A nanobody against a tRNA synthetase RNA-binding protein

The target, an alphaproteobacterial tRNA synthetase RNA-binding protein or one domain of it: MAEDAPERIRIDKWLWHARFCKTRGLAQELVQGKRVRVNGLRVEKPGRAIGPGDVLTLRIGADTRLVRVLGCGTRRGPASEAQELYELVEAGA

The starting nanobody: QLQLVESGGGLVQAGGSMRLSCAASRNVEIYELGWHRQAPGKQRELVAKIFFRYPYYADSVKGRFTISRDNTKNTVYLQMNSLKVEDTAVYYCAALDHLRDEDYWGQGTQVTVSS

A model of the two together, with the target as the first chain:
């Protein structure tokens, strides 16, 4: 059966699909460590659903990034595919 | 560095409406903007906040208050409808920089709701 990309997936799976985390376990640890906000709200549950339009705040190591989710994907593909799942949000200029 | 200036407070009858404004001294597009309030003898509490297009409201004001922002004017608004005496407080504008984990506060504006 053909399978469409989901409209929403668990944030831990998304972090893994988008290659912010090398494994699902590391993604779960990141979320449980309160290093992730979804639309400004800190989240602790790795199963929190997210999808296109959501803005994530990600603290990975010393770096903090704002990313807008563009898609959920169907797998953890190569980096070029993963980069299509989000765009970086930057302050003007 | 970032300055926030509230305006729009005052005296209003219960059941009435009032709009608060908060002007930022520079671009705040990527900031979480919000309103907190402090009634006499109580702790400051969150009223509403907005991050990009995503608002959040305290249960006590949900359905009555609306937060919005105008990034071209670096301004956040709080529309307060169906006001109650319990809404009487000093209202503070706040901005949180999620990237640097820094917050900024205005000096506050008094809202008094008379019965």
């Amino acid at each position: 059966m053909a399978e469409d990309a989901p409209e929403r997936i668990r944030i831990d799976k998304w972090l893994w699909h988008a290659r912010f985390c090398k494994t699902r376990g590391l993604a779960q640890e990141l979320v449980q460590g309160k290093r992730v906000r979804v639309n400004g709200l800190r989240v602790e549950k790795p199963g929190r659903a997210i999808g296109p339009g959501d803005v994530l705040t990600l603290r990975i190591g010393a770096d903090t990034r704002l990313v807008r989710v563009l898609g959920c994907g169907t797998r953890r593909g190569p980096a070029s595919e993963a980069q299509e799942l989000y765009e970086l949000v930057e302050a003007g200029a | 560095q970032l300055q926030l200036v509230e305006s729009g407070g005052g005296l209003v009858q219960a059941g009435g409406s009032m709009r608060l404004s908060c002007a930022a001294s520079r671009n705040v597009e990527i900031y979480e903007l919000g309103w907190h309030r402090q009634a006499p003898g109580k702790q400051r509490e969150l009223v509403a906040k907005i991050f990009f297009r995503y608002p959040y409201y305290a249960d006590s004001v949900k359905g009555r208050f609306t937060i919005s922002r105008d990034n071209t004017k670096n301004t956040v608004y709080l529309q307060m409808n169906s006001l109650k005496v319990e809404d009487t407080a000093v209202y503070y504008c706040a901005a949180l920089d999620h990237l640097r984990d820094e917050d900024y506060w205005g000096q506050g504006t008094q809202v008094t709701v008379s019965s």

The site lay on the target's strands and adjoining loops. It offered hydrophobic side chains at Leu41, Val55, Leu66 and Val89, polar ones at Arg37, Asn39 and Thr57, and accessible backbone at Gly40 and Gly53. The nanobody approached it with all three binding loops, CDR1, CDR2 and CDR3. Residues are numbered sequentially along each chain, without an antibody numbering scheme.

All structures and binding outcomes were computed, and none was measured. Each variant was made from, and compared with, the best design up to that point, called the baseline.

1. The first variant had leucine in place of Ile30 in CDR1 and lysine in place of Phe52 in CDR2. Ile30 had rested against the target's Leu66 and Ala91, and Phe52 against its Val55. With both introduced, predicted affinity fell sharply. No reliable bound arrangement emerged. A charge beside valine was a plausible cause, though the replacements were not separated.

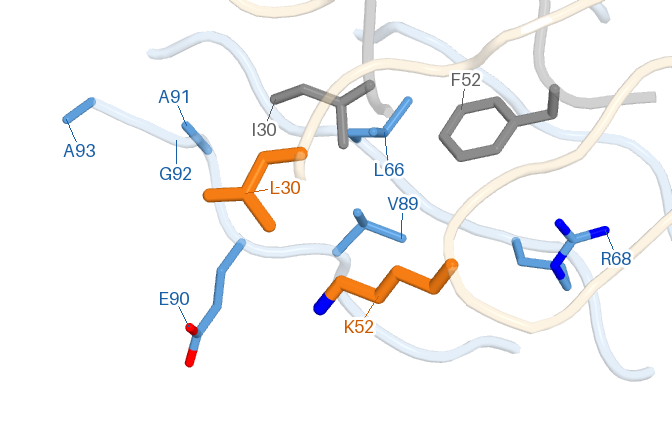
Leucine at binder position 30 and lysine at 52 near target Leu66, Val89 and Ala91, with old side chains gray, new ones orange and target residues blue. Each close-up shows one of several predicted models, with close polar atoms joined by dashes; the description keeps to bonds found in a majority of the models.

2. Proline was put in place of Phe51, a CDR2 residue that had covered the target's Asn39, Gly40 and Val55. According to the structural model, this greatly decreased binding. The binder could not be placed with confidence. Proline removed a broad packing surface and may also have distorted the backbone.

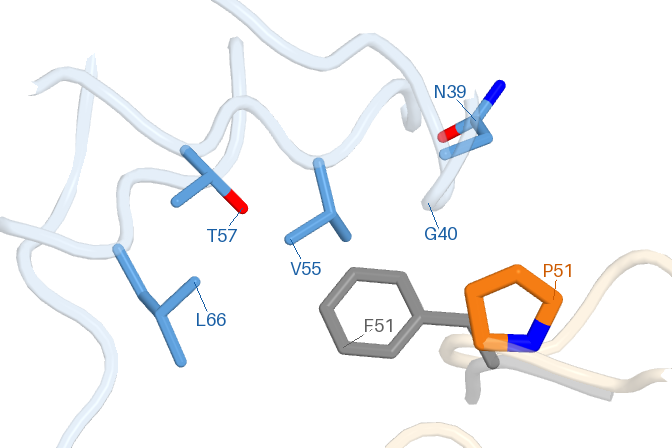
Proline in place of binder Phe51, laid onto the baseline pose near target Asn39, Gly40 and Val55.

3. Glutamine in place of Phe51 altered the same contact with the target's Asn39, Gly40 and Val55. In silico, affinity declined steeply relative to the baseline. The complex was again uncertain. Since glutamine lacks proline's backbone constraints, the two results together suggested that the ring itself mattered.

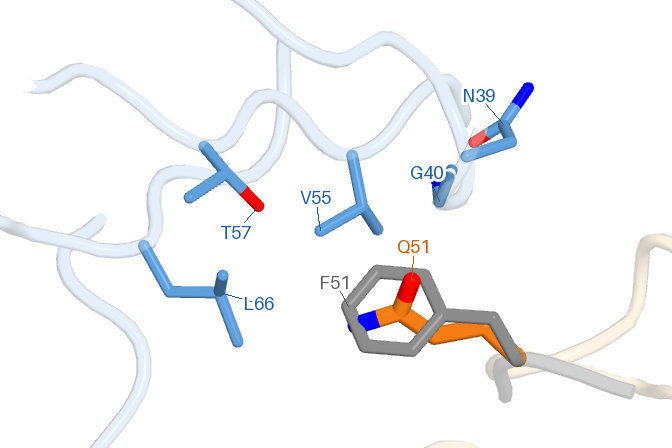
Glutamine in place of binder Phe51, near target Asn39, Gly40 and Val55.

4. This variant carried asparagine in place of Tyr54 in CDR2 and aspartate in place of His98 in CDR3. The tyrosine had lain against the target's Asn39 and hydrogen-bonded to its Gly53 backbone, while the histidine had met its Arg37 and Gly40. Next to the baseline, the variant was predicted to bind far worse. It had no dependable pose, and either lost ring could have been responsible.

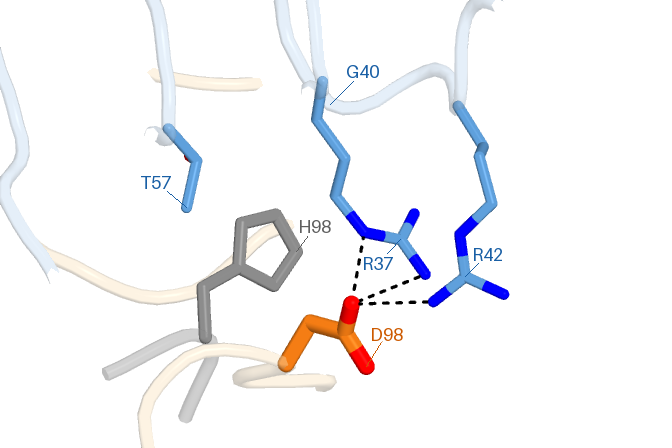
Aspartate in place of binder His98, near target Arg37, Gly40 and Thr57.

5. Lysine in place of Glu32 in CDR1 accompanied threonine in place of Tyr54. The glutamate had grazed the target's Arg37 and Gly40, and the tyrosine had engaged its Asn39 and Gly53. With these introduced, computed affinity dropped heavily. The new contacts could not be established. Repulsion from target Arg37 and loss of the ring were both possible reasons.

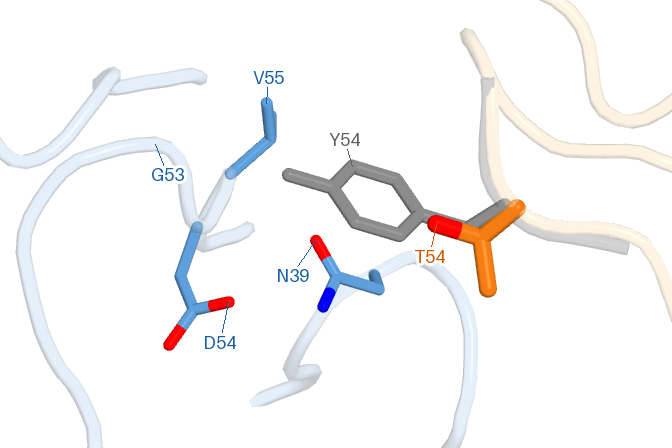
Threonine in place of binder Tyr54, near target Asn39 and Gly53.

6. Phenylalanine in place of Tyr54 removed only the hydroxyl from the residue that had contacted the target's Asn39 and Gly53. According to the model, this increased binding, and the variant became the baseline. The ring stayed against Asn39, while the hydrogen bond to Gly53 disappeared. That bond may not have repaid the cost of stripping water from the hydroxyl.

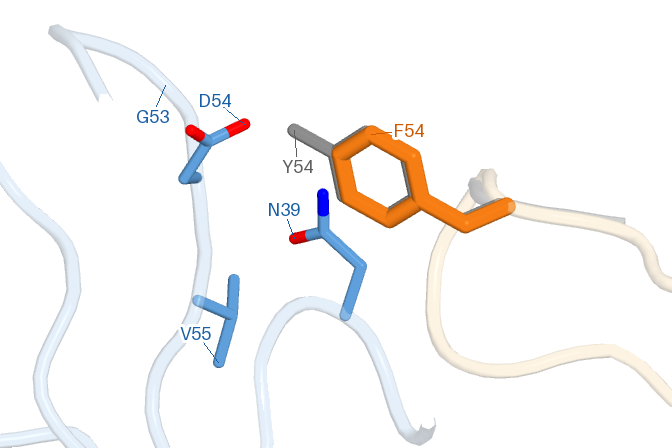
Phenylalanine in place of binder Tyr54, near target Asn39 and Gly53.

7. Serine in place of Phe54 was paired with phenylalanine in place of Tyr56. These CDR2 rings had leaned on the target's Asn39 and Leu41, respectively. In silico, affinity sank far below that of the baseline. Both new residues kept the same partners. Serine probably covered Asn39 less fully, although the hydroxyl of Tyr56 may also have mattered.

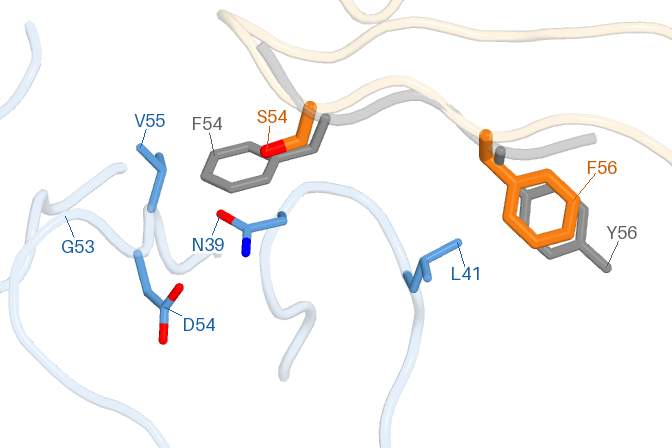
Serine at binder position 54 and phenylalanine at 56, near target Asn39 and Leu41.

8. Aspartate in place of Glu32 shortened the acidic side chain that had brushed the target's Arg37 and Gly40. Next to the baseline, this variant was predicted to bind better, and it was carried forward. Asp32 touched only Gly40, and lightly. Elsewhere, the binder's Lys49 gained a hydrogen bond to the Gly40 backbone, while its His98 lost one to target Thr57. The benefit may therefore have come indirectly, through a small resettling of the interface.

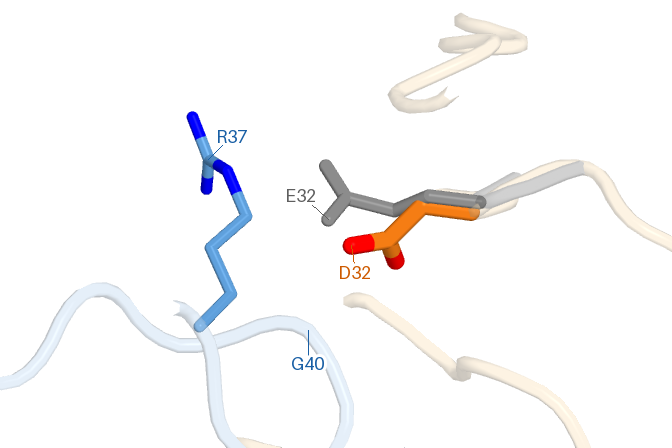
Aspartate in place of binder Glu32, near target Arg37 and Gly40.

9. CDR3 received glutamate in place of His98 and histidine in place of Leu99. His98 had sat against the target's Arg37, and Leu99 along its Thr64, Arg65 and Leu66. With this pair introduced, predicted affinity fell markedly. No trustworthy complex was obtained. Greater polarity may have spoiled the packing at either position.

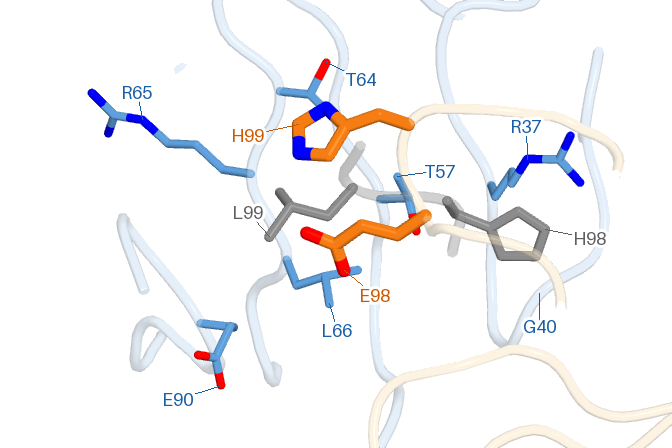
Glutamate at binder position 98 and histidine at 99, laid onto the baseline pose near target Arg37, Thr64 and Leu66.

10. Threonine was put in place of Arg53, a CDR2 residue that had only skimmed the target's Gly53. According to the model, binding was essentially unaffected, and the baseline stood. Threonine made no lasting contact, which suggested that the arginine had contributed little.

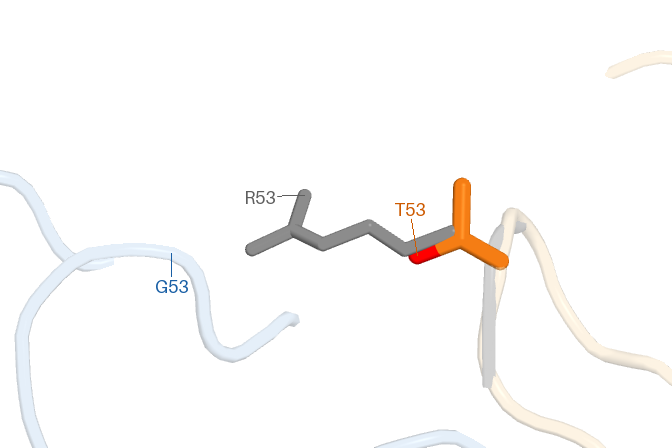
Threonine in place of binder Arg53, near target Gly53.

11. Tryptophan in place of Phe52 enlarged the ring that lay on the target's Val55 and Val89. In silico, affinity declined severely relative to the baseline. Tryptophan still reached both valines, so the contacts alone did not explain the loss. Its bulkier ring may have fitted the patch less well.

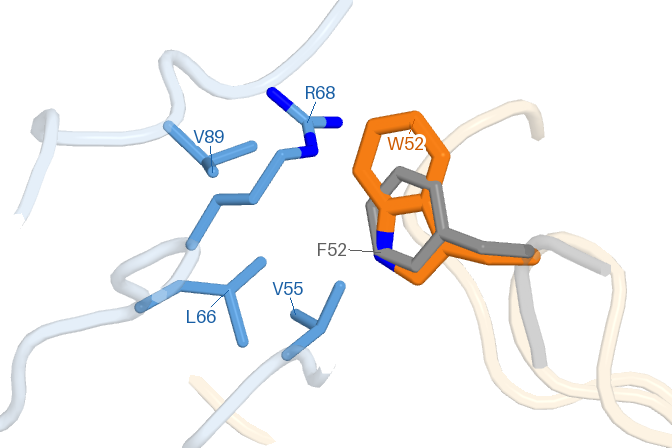
Tryptophan in place of binder Phe52, near target Val55 and Val89.

12. CDR1 received arginine in place of Glu29, which had made no stable contact, and threonine in place of Ile30, which had rested on the target's Leu66. The variant was predicted to bind better than the baseline, and both replacements were kept. Arg29 hydrogen-bonded to the backbone of target Glu90, while Thr30 preserved the Leu66 contact. The new bond or the charge reversal near an acidic residue may have helped, but neither replacement was tested alone.

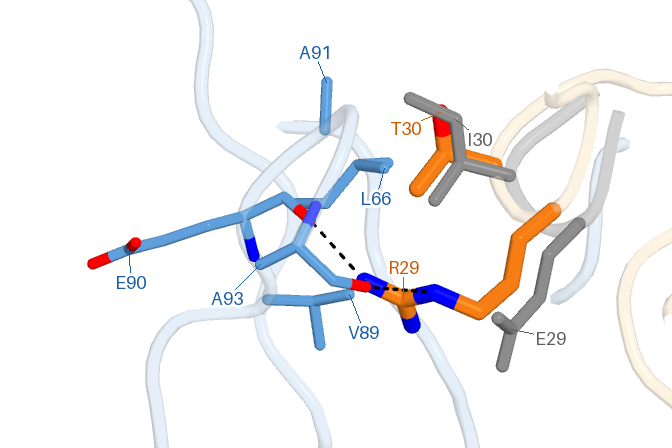
Arginine at binder position 29 and threonine at 30, near target Leu66 and Glu90.

13. Glutamate in place of Phe52 came with aspartate in place of Phe54. The first ring had covered the target's Val55 and Val89, and the second its Asn39. With both acids introduced, computed affinity fell a long way. The binder found no convincing position. Carboxylates are costly to dehydrate and probably suited these uncharged partners poorly.

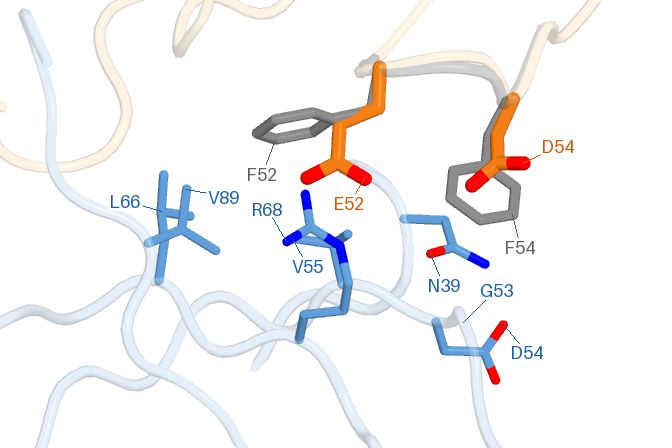
Glutamate at binder position 52 and aspartate at 54, laid onto the baseline pose near target Asn39, Val55 and Val89.

14. Glutamate was put in place of Leu96, a CDR3 residue with no persistent target contact. According to the model, this left binding about the same, and it was not adopted. The glutamate also stayed clear of the target. The bond from binder Lys49 to target Gly40 was lost, which suggested that it was not essential.

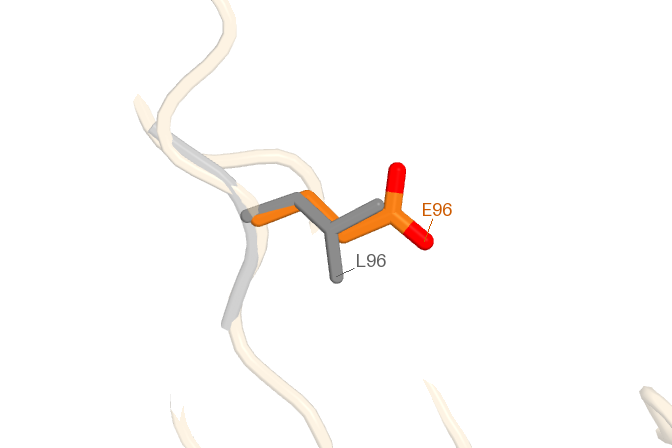
Glutamate in place of binder Leu96, with no target residue close enough to draw.

15. Threonine in place of Arg53 was combined with tyrosine in place of Phe54. The arginine had grazed the target's Gly53, and the phenylalanine had lain on its Asn39. In silico, affinity declined relative to the baseline. Thr53 made no stable contact, while Tyr54 kept the packing and restored the bond to the Gly53 backbone. Given variants 6 and 10, the hydroxyl was the likelier cause.

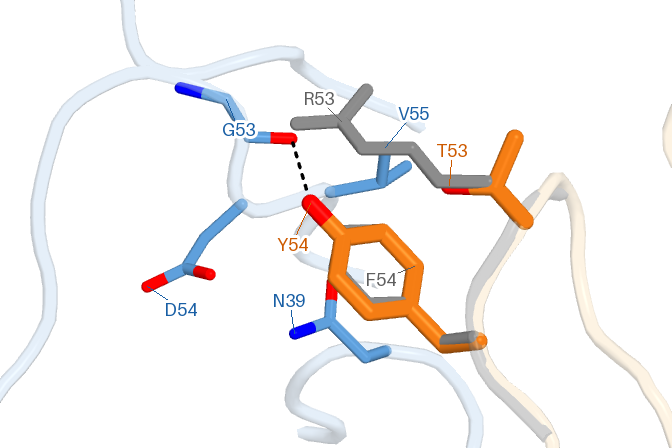
Threonine at binder position 53 and tyrosine at 54, near target Asn39 and Gly53.

16. Aspartate in place of His98, this time alone, removed the ring that had rested against the target's Arg37. Next to the baseline, the variant was expected to bind far worse. The binder took a different pose, with Asp98 only brushing the target's Lys34 and Arg42. An opposite charge was apparently no substitute for packing against Arg37, consistent with variants 4 and 9.

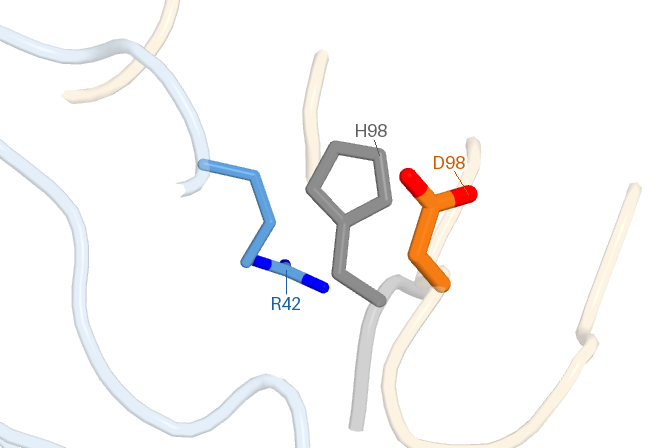
Aspartate in place of binder His98 near target Arg42, with the baseline binder laid onto the new pose.

17. Leucine was put in place of Tyr31, a CDR1 residue that had not steadily engaged the target. With it introduced, predicted affinity held roughly level, and the baseline was retained. Leucine likewise found no partner, so the position appeared to lie outside the interface.

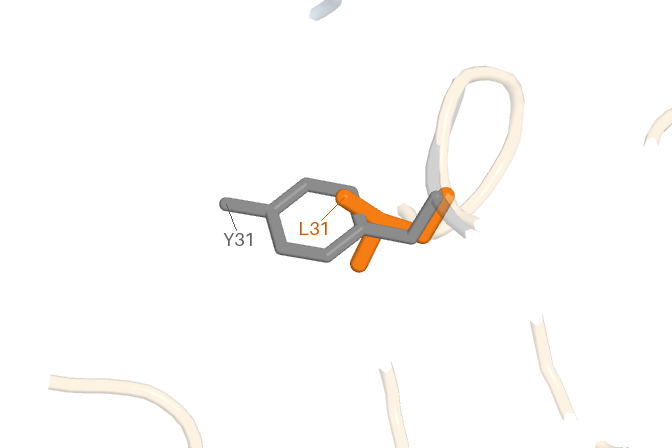
Leucine in place of binder Tyr31, with no target residue close enough to draw.

18. Tryptophan was put in place of Arg29, which had bonded to the backbone of the target's Glu90. According to the model, binding was little changed, and arginine was kept. Tryptophan lay against target Val89 instead, so hydrophobic contact may have offset the lost bond. A positive charge here seemed unnecessary.

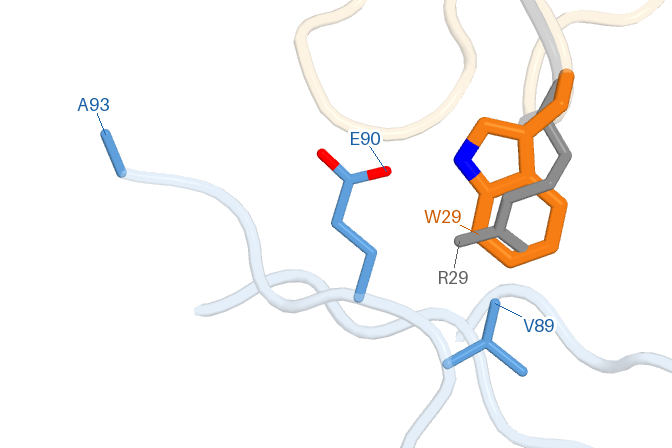
Tryptophan in place of binder Arg29, near target Val89 and Glu90.

19. Asparagine in place of Phe52 was joined by glutamate in place of Tyr56. Phe52 had covered the target's Val55 and Val89, and Tyr56 its Leu41. In silico, affinity dropped far below that of the baseline. The bound geometry was unresolved. Both polar residues probably matched these hydrophobic partners poorly, though their shares of the loss were unknown.

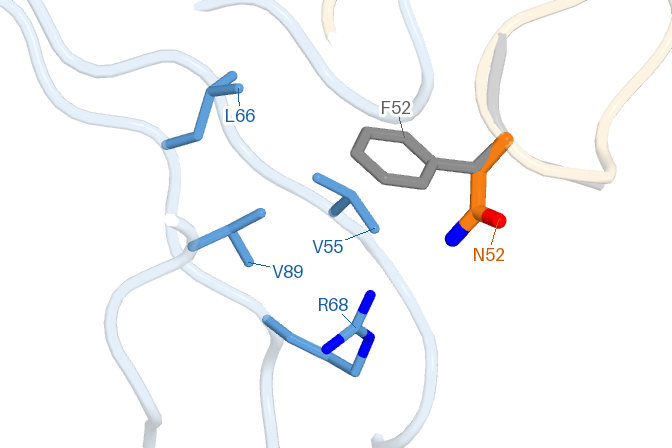
Asparagine in place of binder Phe52, laid onto the baseline pose near target Val55 and Val89.

The best design overall was variant 12, with arginine in place of Glu29, threonine in place of Ile30, aspartate in place of Glu32 and phenylalanine in place of Tyr54. It was predicted to bind far better than the starting nanobody, and its interface was modelled with confidence.

The final sequence: QLQLVESGGGLVQAGGSMRLSCAASRNVRTYDLGWHRQAPGKQRELVAKIFFRFPYYADSVKGRFTISRDNTKNTVYLQMNSLKVEDTAVYYCAALDHLRDEDYWGQGTQVTVSS

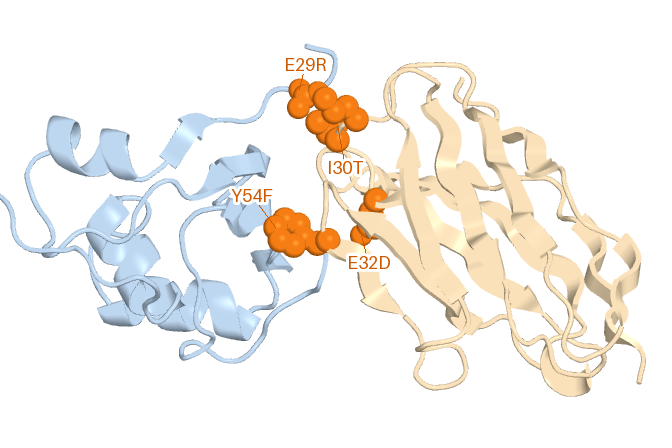
The final complex, with the target pale blue, the binder pale orange and the side chains that differ from the start as orange spheres.

Against this target, the predictions favored a binder with an aromatic CDR2: Phe51 over the target's Asn39, Gly40 and Val55, Phe52 on its Val55 and Val89, and Phe54 on its Asn39. The kind of ring mattered, since phenylalanine was preferred to tryptophan at 52 and to tyrosine at 54. In CDR3, they favored His98 against target Arg37. The binder's Tyr56 on target Leu41 and its Leu99 along target Thr64 to Leu66 completed the packing, although neither was replaced alone.

At the edge of the interface, the predictions favored the shorter acid at binder position 32, and threonine at 30 together with arginine or tryptophan at 29. Binder positions 31, 53 and 96 each tolerated the one replacement tried. The changes to avoid, by these predictions, were proline or glutamine at 51, extra bulk at 52, an acid at 98 and, more broadly, exchanging the contacting rings for small polar or charged side chains.